The target is 4a-hydroxytetrahydrobiopterin dehydratase from Ignavibacteriota.

Target sequence: MSLLDKSELDKYSTEIKGWDFFDKKIFKEFVFKNFSDALSFTLQVGIESEKKDHHPDICLHSWNKVNITLSTHSQGGITKKDIELAKIIDEL

Starting minibinder: MSRRFDEIARRFEEIFRRAAEEGIDPEEIEEQIAKIAMKARSYEEARELLEELAEEYEEIIERRRRR

The predicted pose of the binder on its target:
Amino acid sequence: MSLLDKSELDKYSTEIKGWDFFDKKIFKEFVFKNFSDALSFTLQVGIESEKKDHHPDICLHSWNKVNITLSTHSQGGITKKDIELAKIIDEL
Amino acid sequence: MSRRFDEIARRFEEIFRRAAEEGIDPEEIEEQIAKIAMKARSYEEARELLEELAEEYEEIIERRRRR
């Protein structure tokens, strides 16, 4: 698993909608109608991350908002692991 | 969305309301919930940890009410 080059990053930035690609990370804010949905999402992200052995930063805030930030720290940037998990997270 | 956490979510909604009355920053509670999400290996473990967290804050809130 290696860092994505500029061509790959450009391609994926159009494939995964709503994710910002910035500073060797990708991130997206999810907004829910209530705390119950935000909590359920937060826990689902955690479980999927454990299954993939790839852990985002999860920030639950304002009771109904969740920011997800993904990067591959050991590689110092964005890899296919980040993209694959982002796609899973979008389907939750 | 999964409904398996509806009961614990309602419990935390009440905790947030009571915490605000006692000057407890809701971001502290949200941070602990996110930490549980990141370390739990199953939904069952997450529920257990969330229940423990809820009990801790309910006790903290009750102690502040008595001050």
């Amino acid at each position: 698993m290696s860092l994505l080059d500029k061509s790959e990053l450009d391609k994926y930035s159009t494939e995964i909608k709503g994710w910002d690609f910035f500073d060797k990370k990708i991130f997206k804010e999810f907004v829910f109608k209530n705390f119950s949905d935000a909590l359920s999402f937060t826990l689902q992200v955690g479980i999927e991350s454990e299954k993939k052995d790839h852990h985002p930063d999860i920030c639950l805030h304002s009771w109904n908002k969740v920011n997800i930030t993904l990067s591959t720290h050991s590689q110092g940037g964005i890899t296919k692991k980040d993209i694959e998990l982002a796609k899973i997270i979008d389907e939750l | 969305m999964s409904r398996r956490f509806d009961e614990i979510a309602r419990r935390f909604e009440e905790i947030f309301r009571r915490a605000a009355e006692e000057g407890i920053d809701p971001e502290e509670i949200e941070e602990q919930i996110a930490k549980i999400a990141m370390k739990a290996r199953s939904y069952e473990e997450a529920r257990e940890l969330l229940e423990e967290l809820a009990e801790e804050y309910e006790e903290i809130i009750e102690r502040r009410r008595r001050r």

All structures and binding effects here are predictions rather than measurements, and they could be mistaken.

The first design combines E27D, R41K and Y57W, and predicted binding is essentially unchanged. Binder positions 27 and 57, in the second and third helices, make no lasting contact with the target before or after. In the loop between those helices, Arg41 only grazes the target's Ile47 and Glu50, whereas Lys41 forms a salt bridge with Glu50. The charges are well matched, but the set brings no net gain and is not kept.

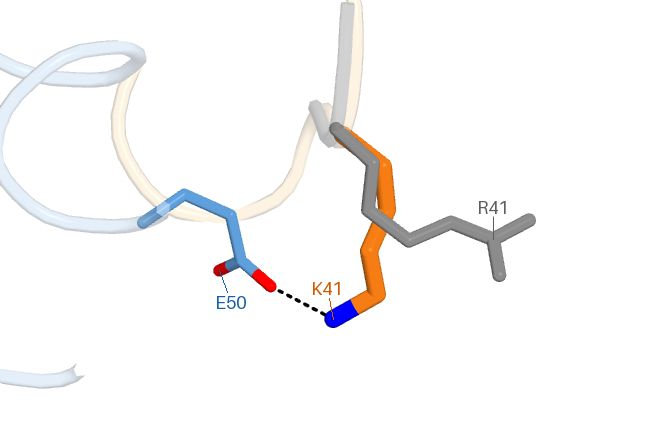
R41K beside the target's Glu50, with the old side chain in gray, the new one in orange and target residues in blue. Only one of the repeated predictions is pictured each time, with dashes for its possible hydrogen bonds; only those that persist from model to model count as bonds in the text.

With A9L, E30Q and A40L, predicted binding is much weaker, and the binder can no longer be placed reliably. In the starting design, Ala9 in the first helix lies against the target's Phe35 and Ser36, and Ala40 in the loop brushes Ile47 and Glu50. The binder's Glu30 rests on the target's Leu60 and His61 and hydrogen-bonds to the backbone of Ser62 and Trp63. The leucines may crowd their sites, or glutamine may be a poorer partner for that backbone; the effects cannot be separated.

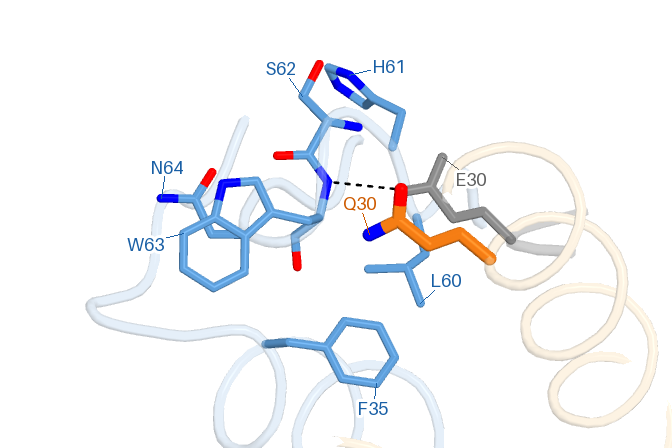
E30Q with the target's Phe35 and Leu60 through Asn64.

The swaps F5I, A9Q and A46N come out far behind in the prediction, again without a dependable structure. The binder's Phe5 originally covers the target's Leu43, which Ala46 in the third helix also touches lightly. Isoleucine offers less reach than the ring, while glutamine and asparagine bring larger, polar groups to where alanines sat. Any of these could disturb the fit.

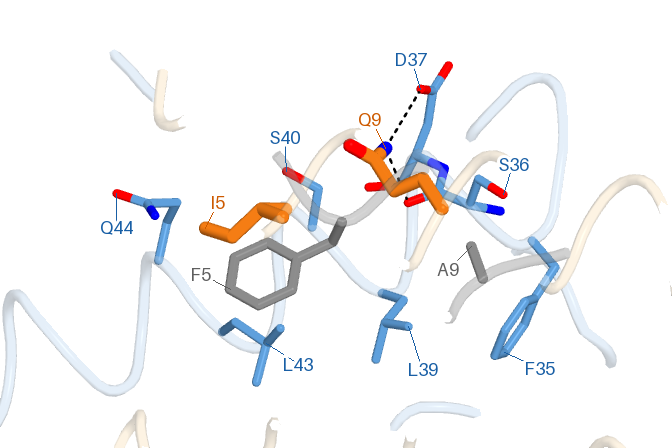
A9Q and F5I near the target's Phe35, Ser36, Leu39, Ser40 and Leu43.

On its own, A40G is expected to reduce affinity sharply. Like the alanine, the binder's Gly40 only skims the target, at Ile47, Glu50 and now Gly46, and the binder's Tyr43 loses its contact with the target's Gln44. These shifts seem too small to explain the drop. Glycine may loosen the loop that positions the third helix.

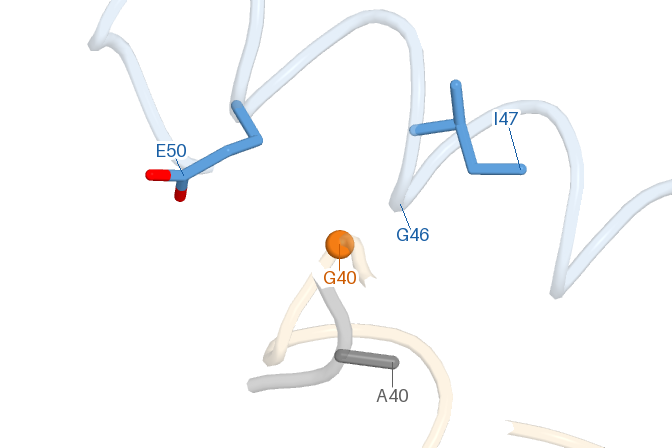
A40G beside the target's Gly46, Ile47 and Glu50.

A design carrying A34I, R41V and Y43W is strongly disfavored by the calculation, which finds no convincing way to seat it. Beforehand, the binder's Ala34 sits just within reach of the target's Thr42 and Ile58, Arg41 lies near Glu50, and Tyr43 leans on Gln44 and Ile47. Extra bulk at 34 or 43 may not fit, and valine removes a positive charge beside an acidic target residue, but no single swap can be blamed.

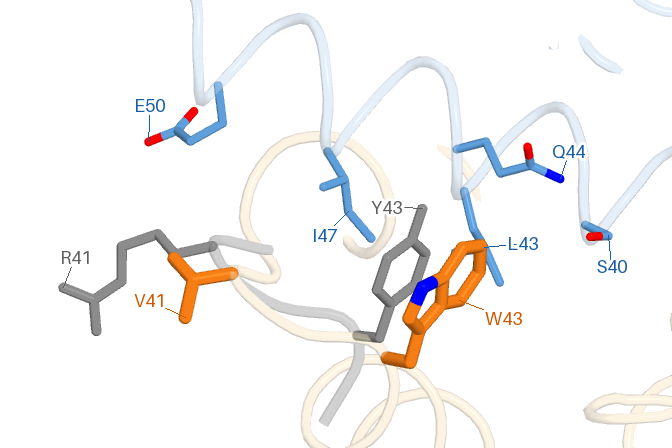
Y43W and R41V near the target's Leu43, Gln44, Ile47 and Glu50.

Together, E13K, F16M and A46L are predicted to make the binder bind much more weakly, and its position becomes uncertain. Glu13 and Phe16, a turn apart in the binder's first helix, both normally touch the target's Phe35. The swaps reverse a charge and remove a ring there, while enlarging a side chain close to the target's Leu43. Which of these matters is unresolved.

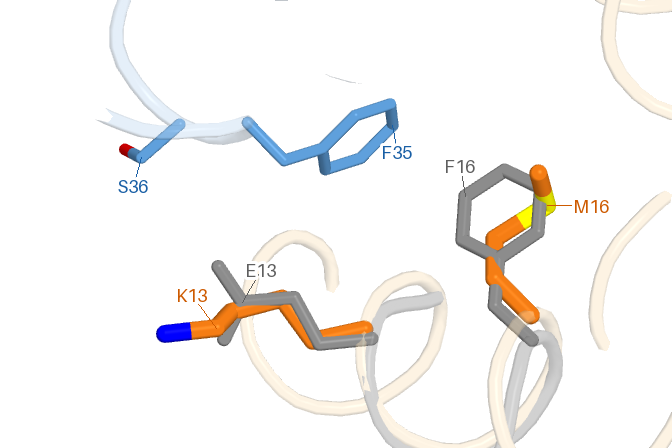
E13K and F16M near the target's Phe35 and Ser36, with the variant overlaid on the earlier design's pose.

The single swap E30R falls far behind in the prediction. No trustworthy complex emerges to replace the one in which the binder's Glu30 hydrogen-bonds to the target's backbone at Ser62 and Trp63. A carboxylate is well suited to accepting hydrogen bonds from backbone NH groups. Arginine is longer, positive and a donor, so it probably cannot take over that job.

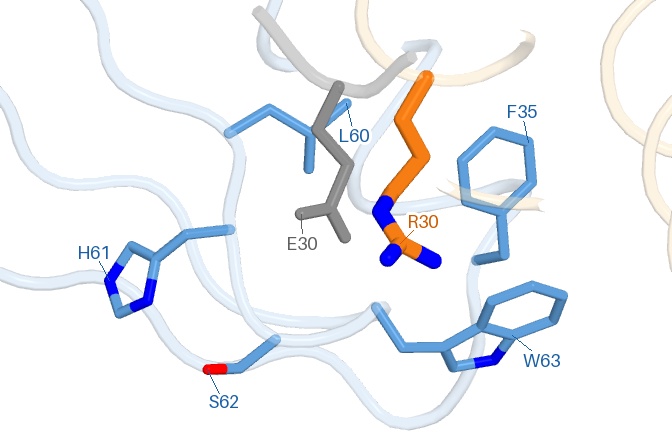
E30R with the target's Phe35, Leu60, His61, Ser62 and Trp63.

With R47Y, the design is predicted to bind more tightly. Arg47, in the binder's third helix, has no persistent contact with the target, but Tyr47 settles against the target's Leu43, plausibly burying more of that hydrophobic side chain. The interface adjusts too: the binder's Phe5 gains the target's Leu39 and Ser40, and Ala34 closes onto Ile58. In exchange, the binder's Asp6 loses its hydrogen bond to Ser36, Ala9 leaves Phe35, and Tyr43 leaves Gln44. This becomes the best design so far, and Tyr47 is carried forward.

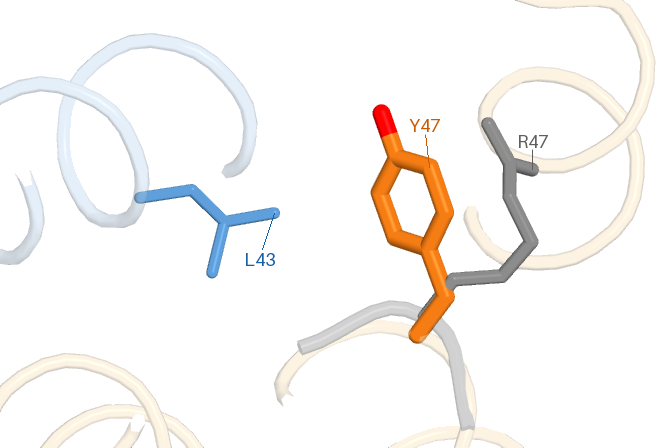
R47Y beside the target's Leu43.

Added to that design, F16D makes predicted binding much weaker. The binder's Asp16 touches and hydrogen-bonds to the target's Trp63, but it abandons the contact that Phe16 made with Phe35. The likely lesson is that a new hydrogen bond does not pay for losing hydrophobic cover and bringing a charge close to a nonpolar patch.

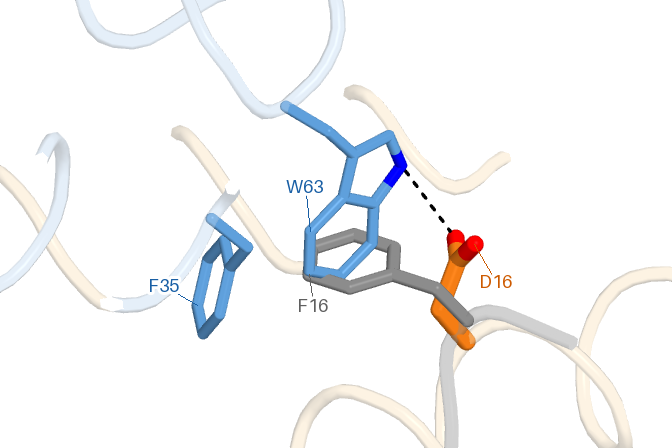
F16D with the target's Phe35 and Trp63.

E27D, now by itself, comes out level with the best design so far. Neither acid at this position in the binder's second helix holds a contact with the target, so shortening the side chain has little to disturb. Glu27 stays.

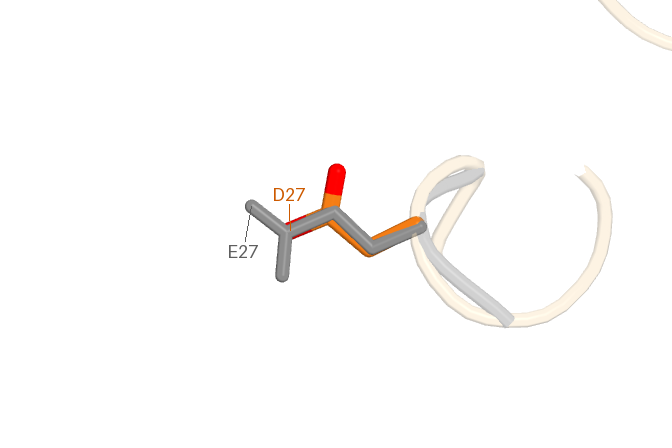
E27D, with no target residue near enough to be drawn.

R41K alone also leaves predicted binding about where it was. The binder's Lys41 again forms a salt bridge with the target's Glu50, which arginine only brushed. Ion pairs at the edge of an interface compete with water and often contribute little, which may be the case here. The swap is not adopted in this design.

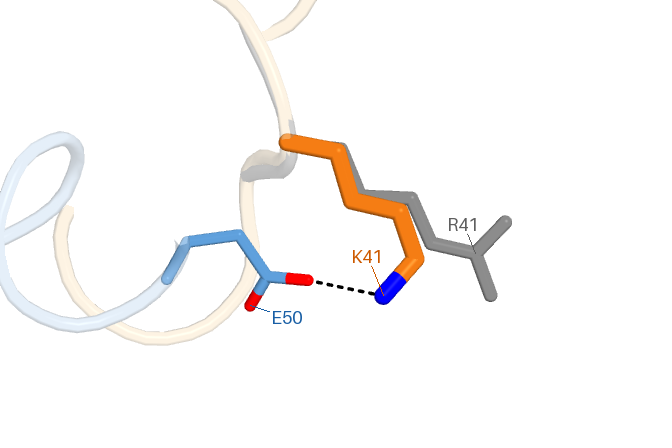
R41K beside the target's Glu50.

Y43F is expected to reduce affinity by a wide margin. At the start of the binder's third helix, Phe43 keeps the tyrosine's contacts with the target's Leu43 and Ile47 and adds Gln44. Elsewhere, however, the binder's Tyr47 comes off the target's Leu43, and Ala34 comes off Ile58. The tyrosine hydroxyl makes no evident hydrogen bond to the target, so its role is unclear, but removing it seems to shift how the helices sit.

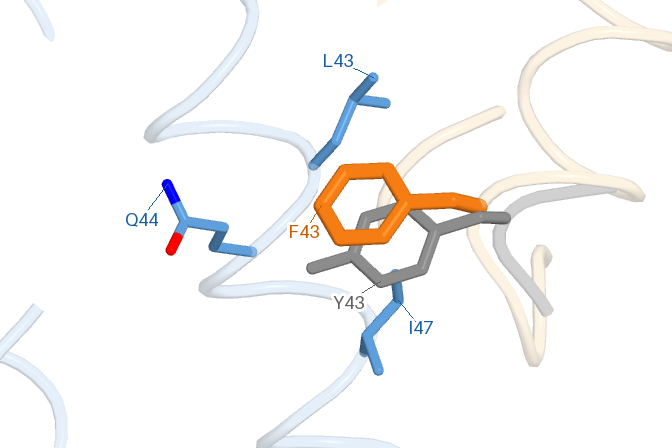
Y43F with the target's Leu43, Gln44 and Ile47.

The combination of E30Y, Y43D and L50A is heavily disfavored by the calculation. The binder's Tyr30 retains the contacts with the target's Leu60 and His61 and the backbone hydrogen bond to Trp63, but not the one to Ser62. Binder Asp43 scarcely reaches the target's Ile47, and neither it nor Ala50 holds the target's Leu43 as their predecessors did. The first helix picks up contacts with the target's Phe35, Ser36 and Trp63, while hydrophobic contacts with Leu39 and Ile58 disappear and the binder's Ile33 leaves Phe35. Thinner nonpolar packing is a plausible cause, though the swaps are confounded.

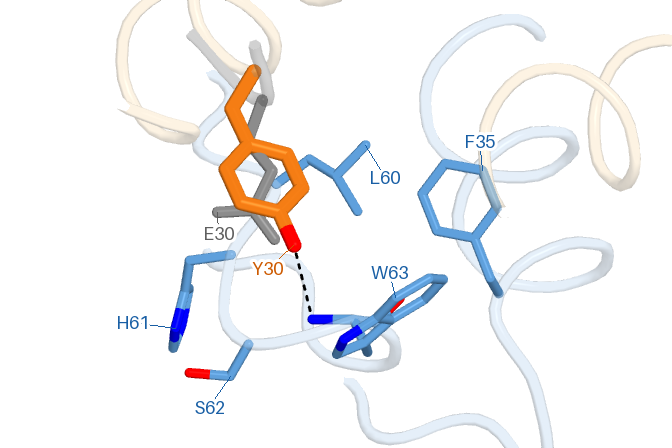
E30Y with the target's Phe35, Leu60, His61, Ser62 and Trp63.

A37D is predicted to bind far more weakly, with no reliable bound arrangement. Ala37, in the binder's second helix, presses its methyl group against the target's Thr42 and Leu43 in the middle of the interface. Aspartate there would probably be both crowded and stripped of the water its charge needs.

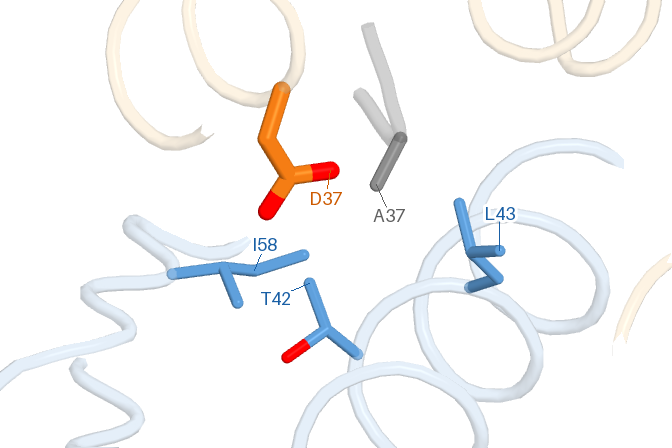
A37D near the target's Thr42, Leu43 and Ile58.

Taken alone, Y43D comes out far behind in the prediction. Where the binder's tyrosine covered the target's Leu43 and Ile47, the short, charged aspartate only glances off Ile47, and the binder's Tyr47 also loses the target's Leu43. This swap is therefore enough for a large predicted loss without E30Y or L50A. As with phenylalanine, changing binder position 43 appears to unseat the neighboring tyrosine.

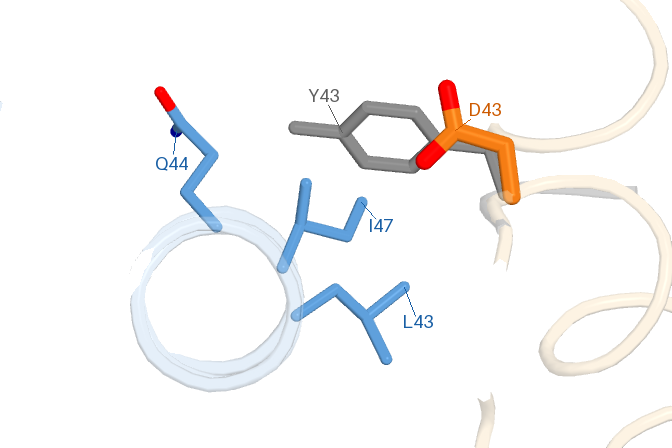
Y43D with the target's Leu43, Gln44 and Ile47.

For M1D, M38T and Y43L together, predicted binding is much weaker and the docking is uncertain. In the best design so far, the binder's Met1 lightly touches the target's Ser40, and Met38 reaches Ile58 on a target strand. Threonine shortens that reach, and leucine replaces the ring at binder position 43. The result fits that tyrosine's sensitivity, although the other swaps may contribute.

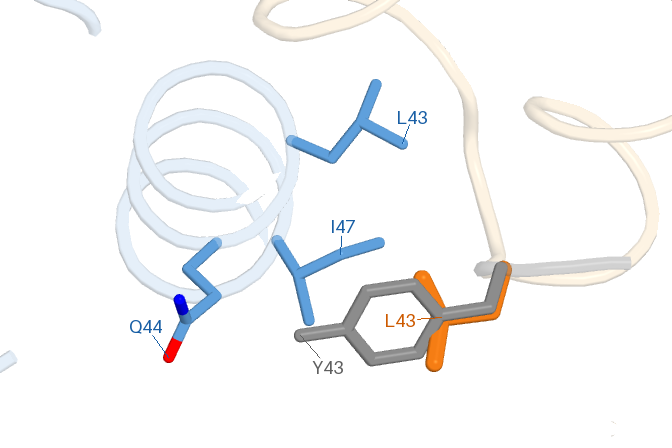
Y43L near the target's Leu43, Gln44 and Ile47, with the variant overlaid on the earlier design's pose.

R17E makes no appreciable difference to predicted binding. Neither side chain at this position in the binder's first helix engages the target, which probably explains why even a charge reversal is tolerated. Arg17 is retained.

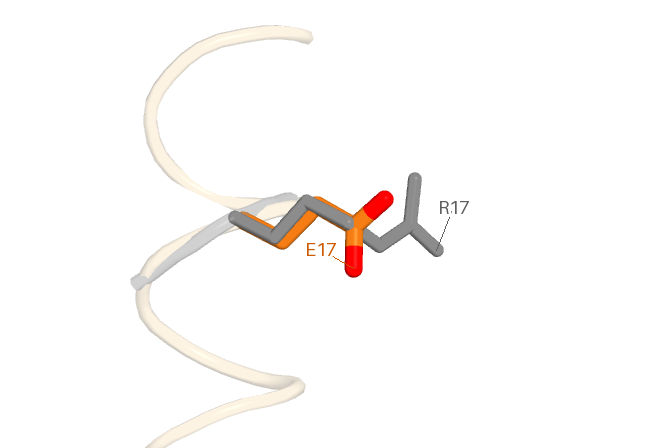
R17E, with no target residue near enough to be drawn.

The set E14R, F16L and R41K is expected to enhance affinity. Binder position 14 stays clear of the target, Leu16 preserves the hydrophobic contact with the target's Phe35 that aspartate lost, and Lys41 pairs with Glu50. Meanwhile, the binder's Glu30 gives up its hydrogen bond to the Ser62 backbone, and Ile33 leaves Phe35. Since R41K alone was neutral, the gain presumably involves one or both of the other swaps, but the contacts do not show how. All three are carried forward in what is now the best design so far.

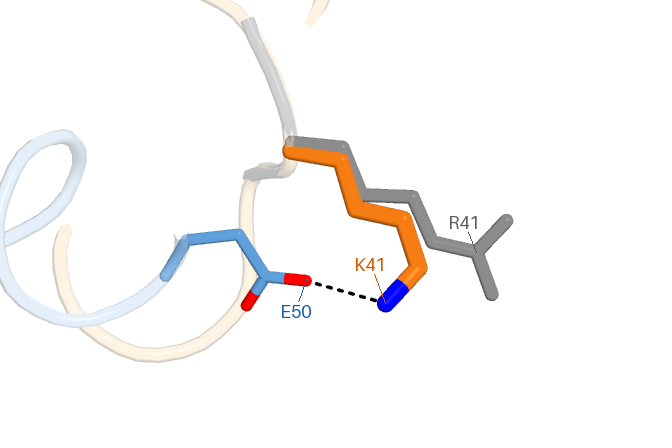
R41K and the target's Glu50.

M38Q, K41R and Y43P together come out far behind in the prediction. The binder's Gln38 still touches the target's Ile58 and hydrogen-bonds to the Pro56 backbone, but it loses methionine's contact with Asp57. Arg41 forfeits the salt bridge to the target's Glu50. Binder Pro43 keeps only Ile47 of the tyrosine's partners, releasing the target's Leu43 and Gln44, and the binder's Tyr47 again slips off Leu43. Losing Tyr43 is a likely contributor, though it is not isolated here, and the set is discarded.

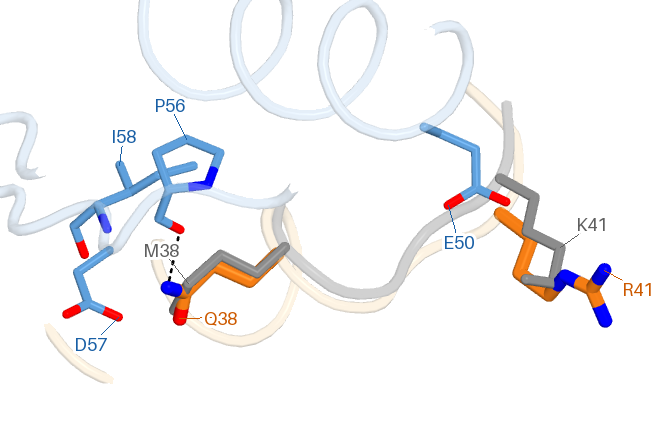
M38Q and K41R with the target's Glu50, Pro56, Asp57 and Ile58.

The best design overall carries E14R, F16L, R41K and R47Y. It is predicted to bind much more tightly than the starting design, with a confidently modelled interface.

Final sequence: MSRRFDEIARRFERILRRAAEEGIDPEEIEEQIAKIAMKAKSYEEAYELLEELAEEYEEIIERRRRR

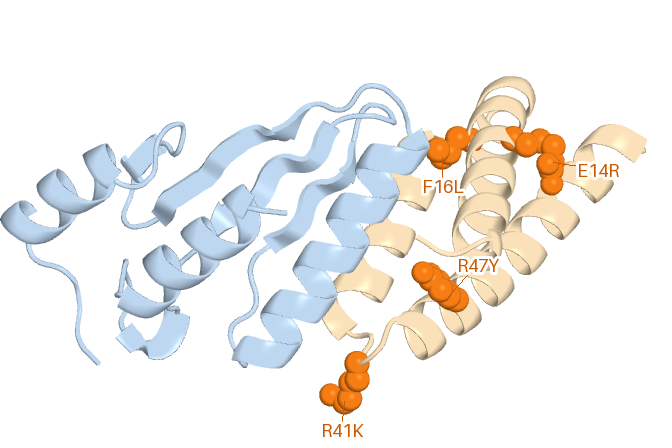
The final complex, with the target in pale blue, the binder in pale orange and side chains that differ from the start as orange spheres.

The predictions favor a binder that closely covers the target's hydrophobic surface. The target's Leu43 is the hub, surrounded by the binder's Phe5, Ala37, Tyr43, Tyr47 and Leu50. Tyrosine is preferred to arginine at binder position 47, and tyrosine specifically is preferred at 43, where even phenylalanine is disfavored. Position 37 appears to need a small, uncharged side chain. The target's Phe35 is covered by the binder's Phe12, Glu13 and residue 16, where phenylalanine or leucine serves. Along the target's strands, the binder's Ile33 meets Leu60, and Ala34 and Met38 meet Ile58.

Among the polar contacts, the calculation favors keeping the binder's Glu30 against the target's backbone at Trp63. Lys41 suits the target's Glu50 but brings no predicted gain alone, and binder positions 17 and 27, off the interface, tolerate the swaps tried. The changes to avoid in the binder are aspartate at 16, 37 or 43, arginine at 30 and glycine at 40. Enlarging the alanines at 9, 34, 40 or 46 also looks risky, although that was only tried alongside other swaps.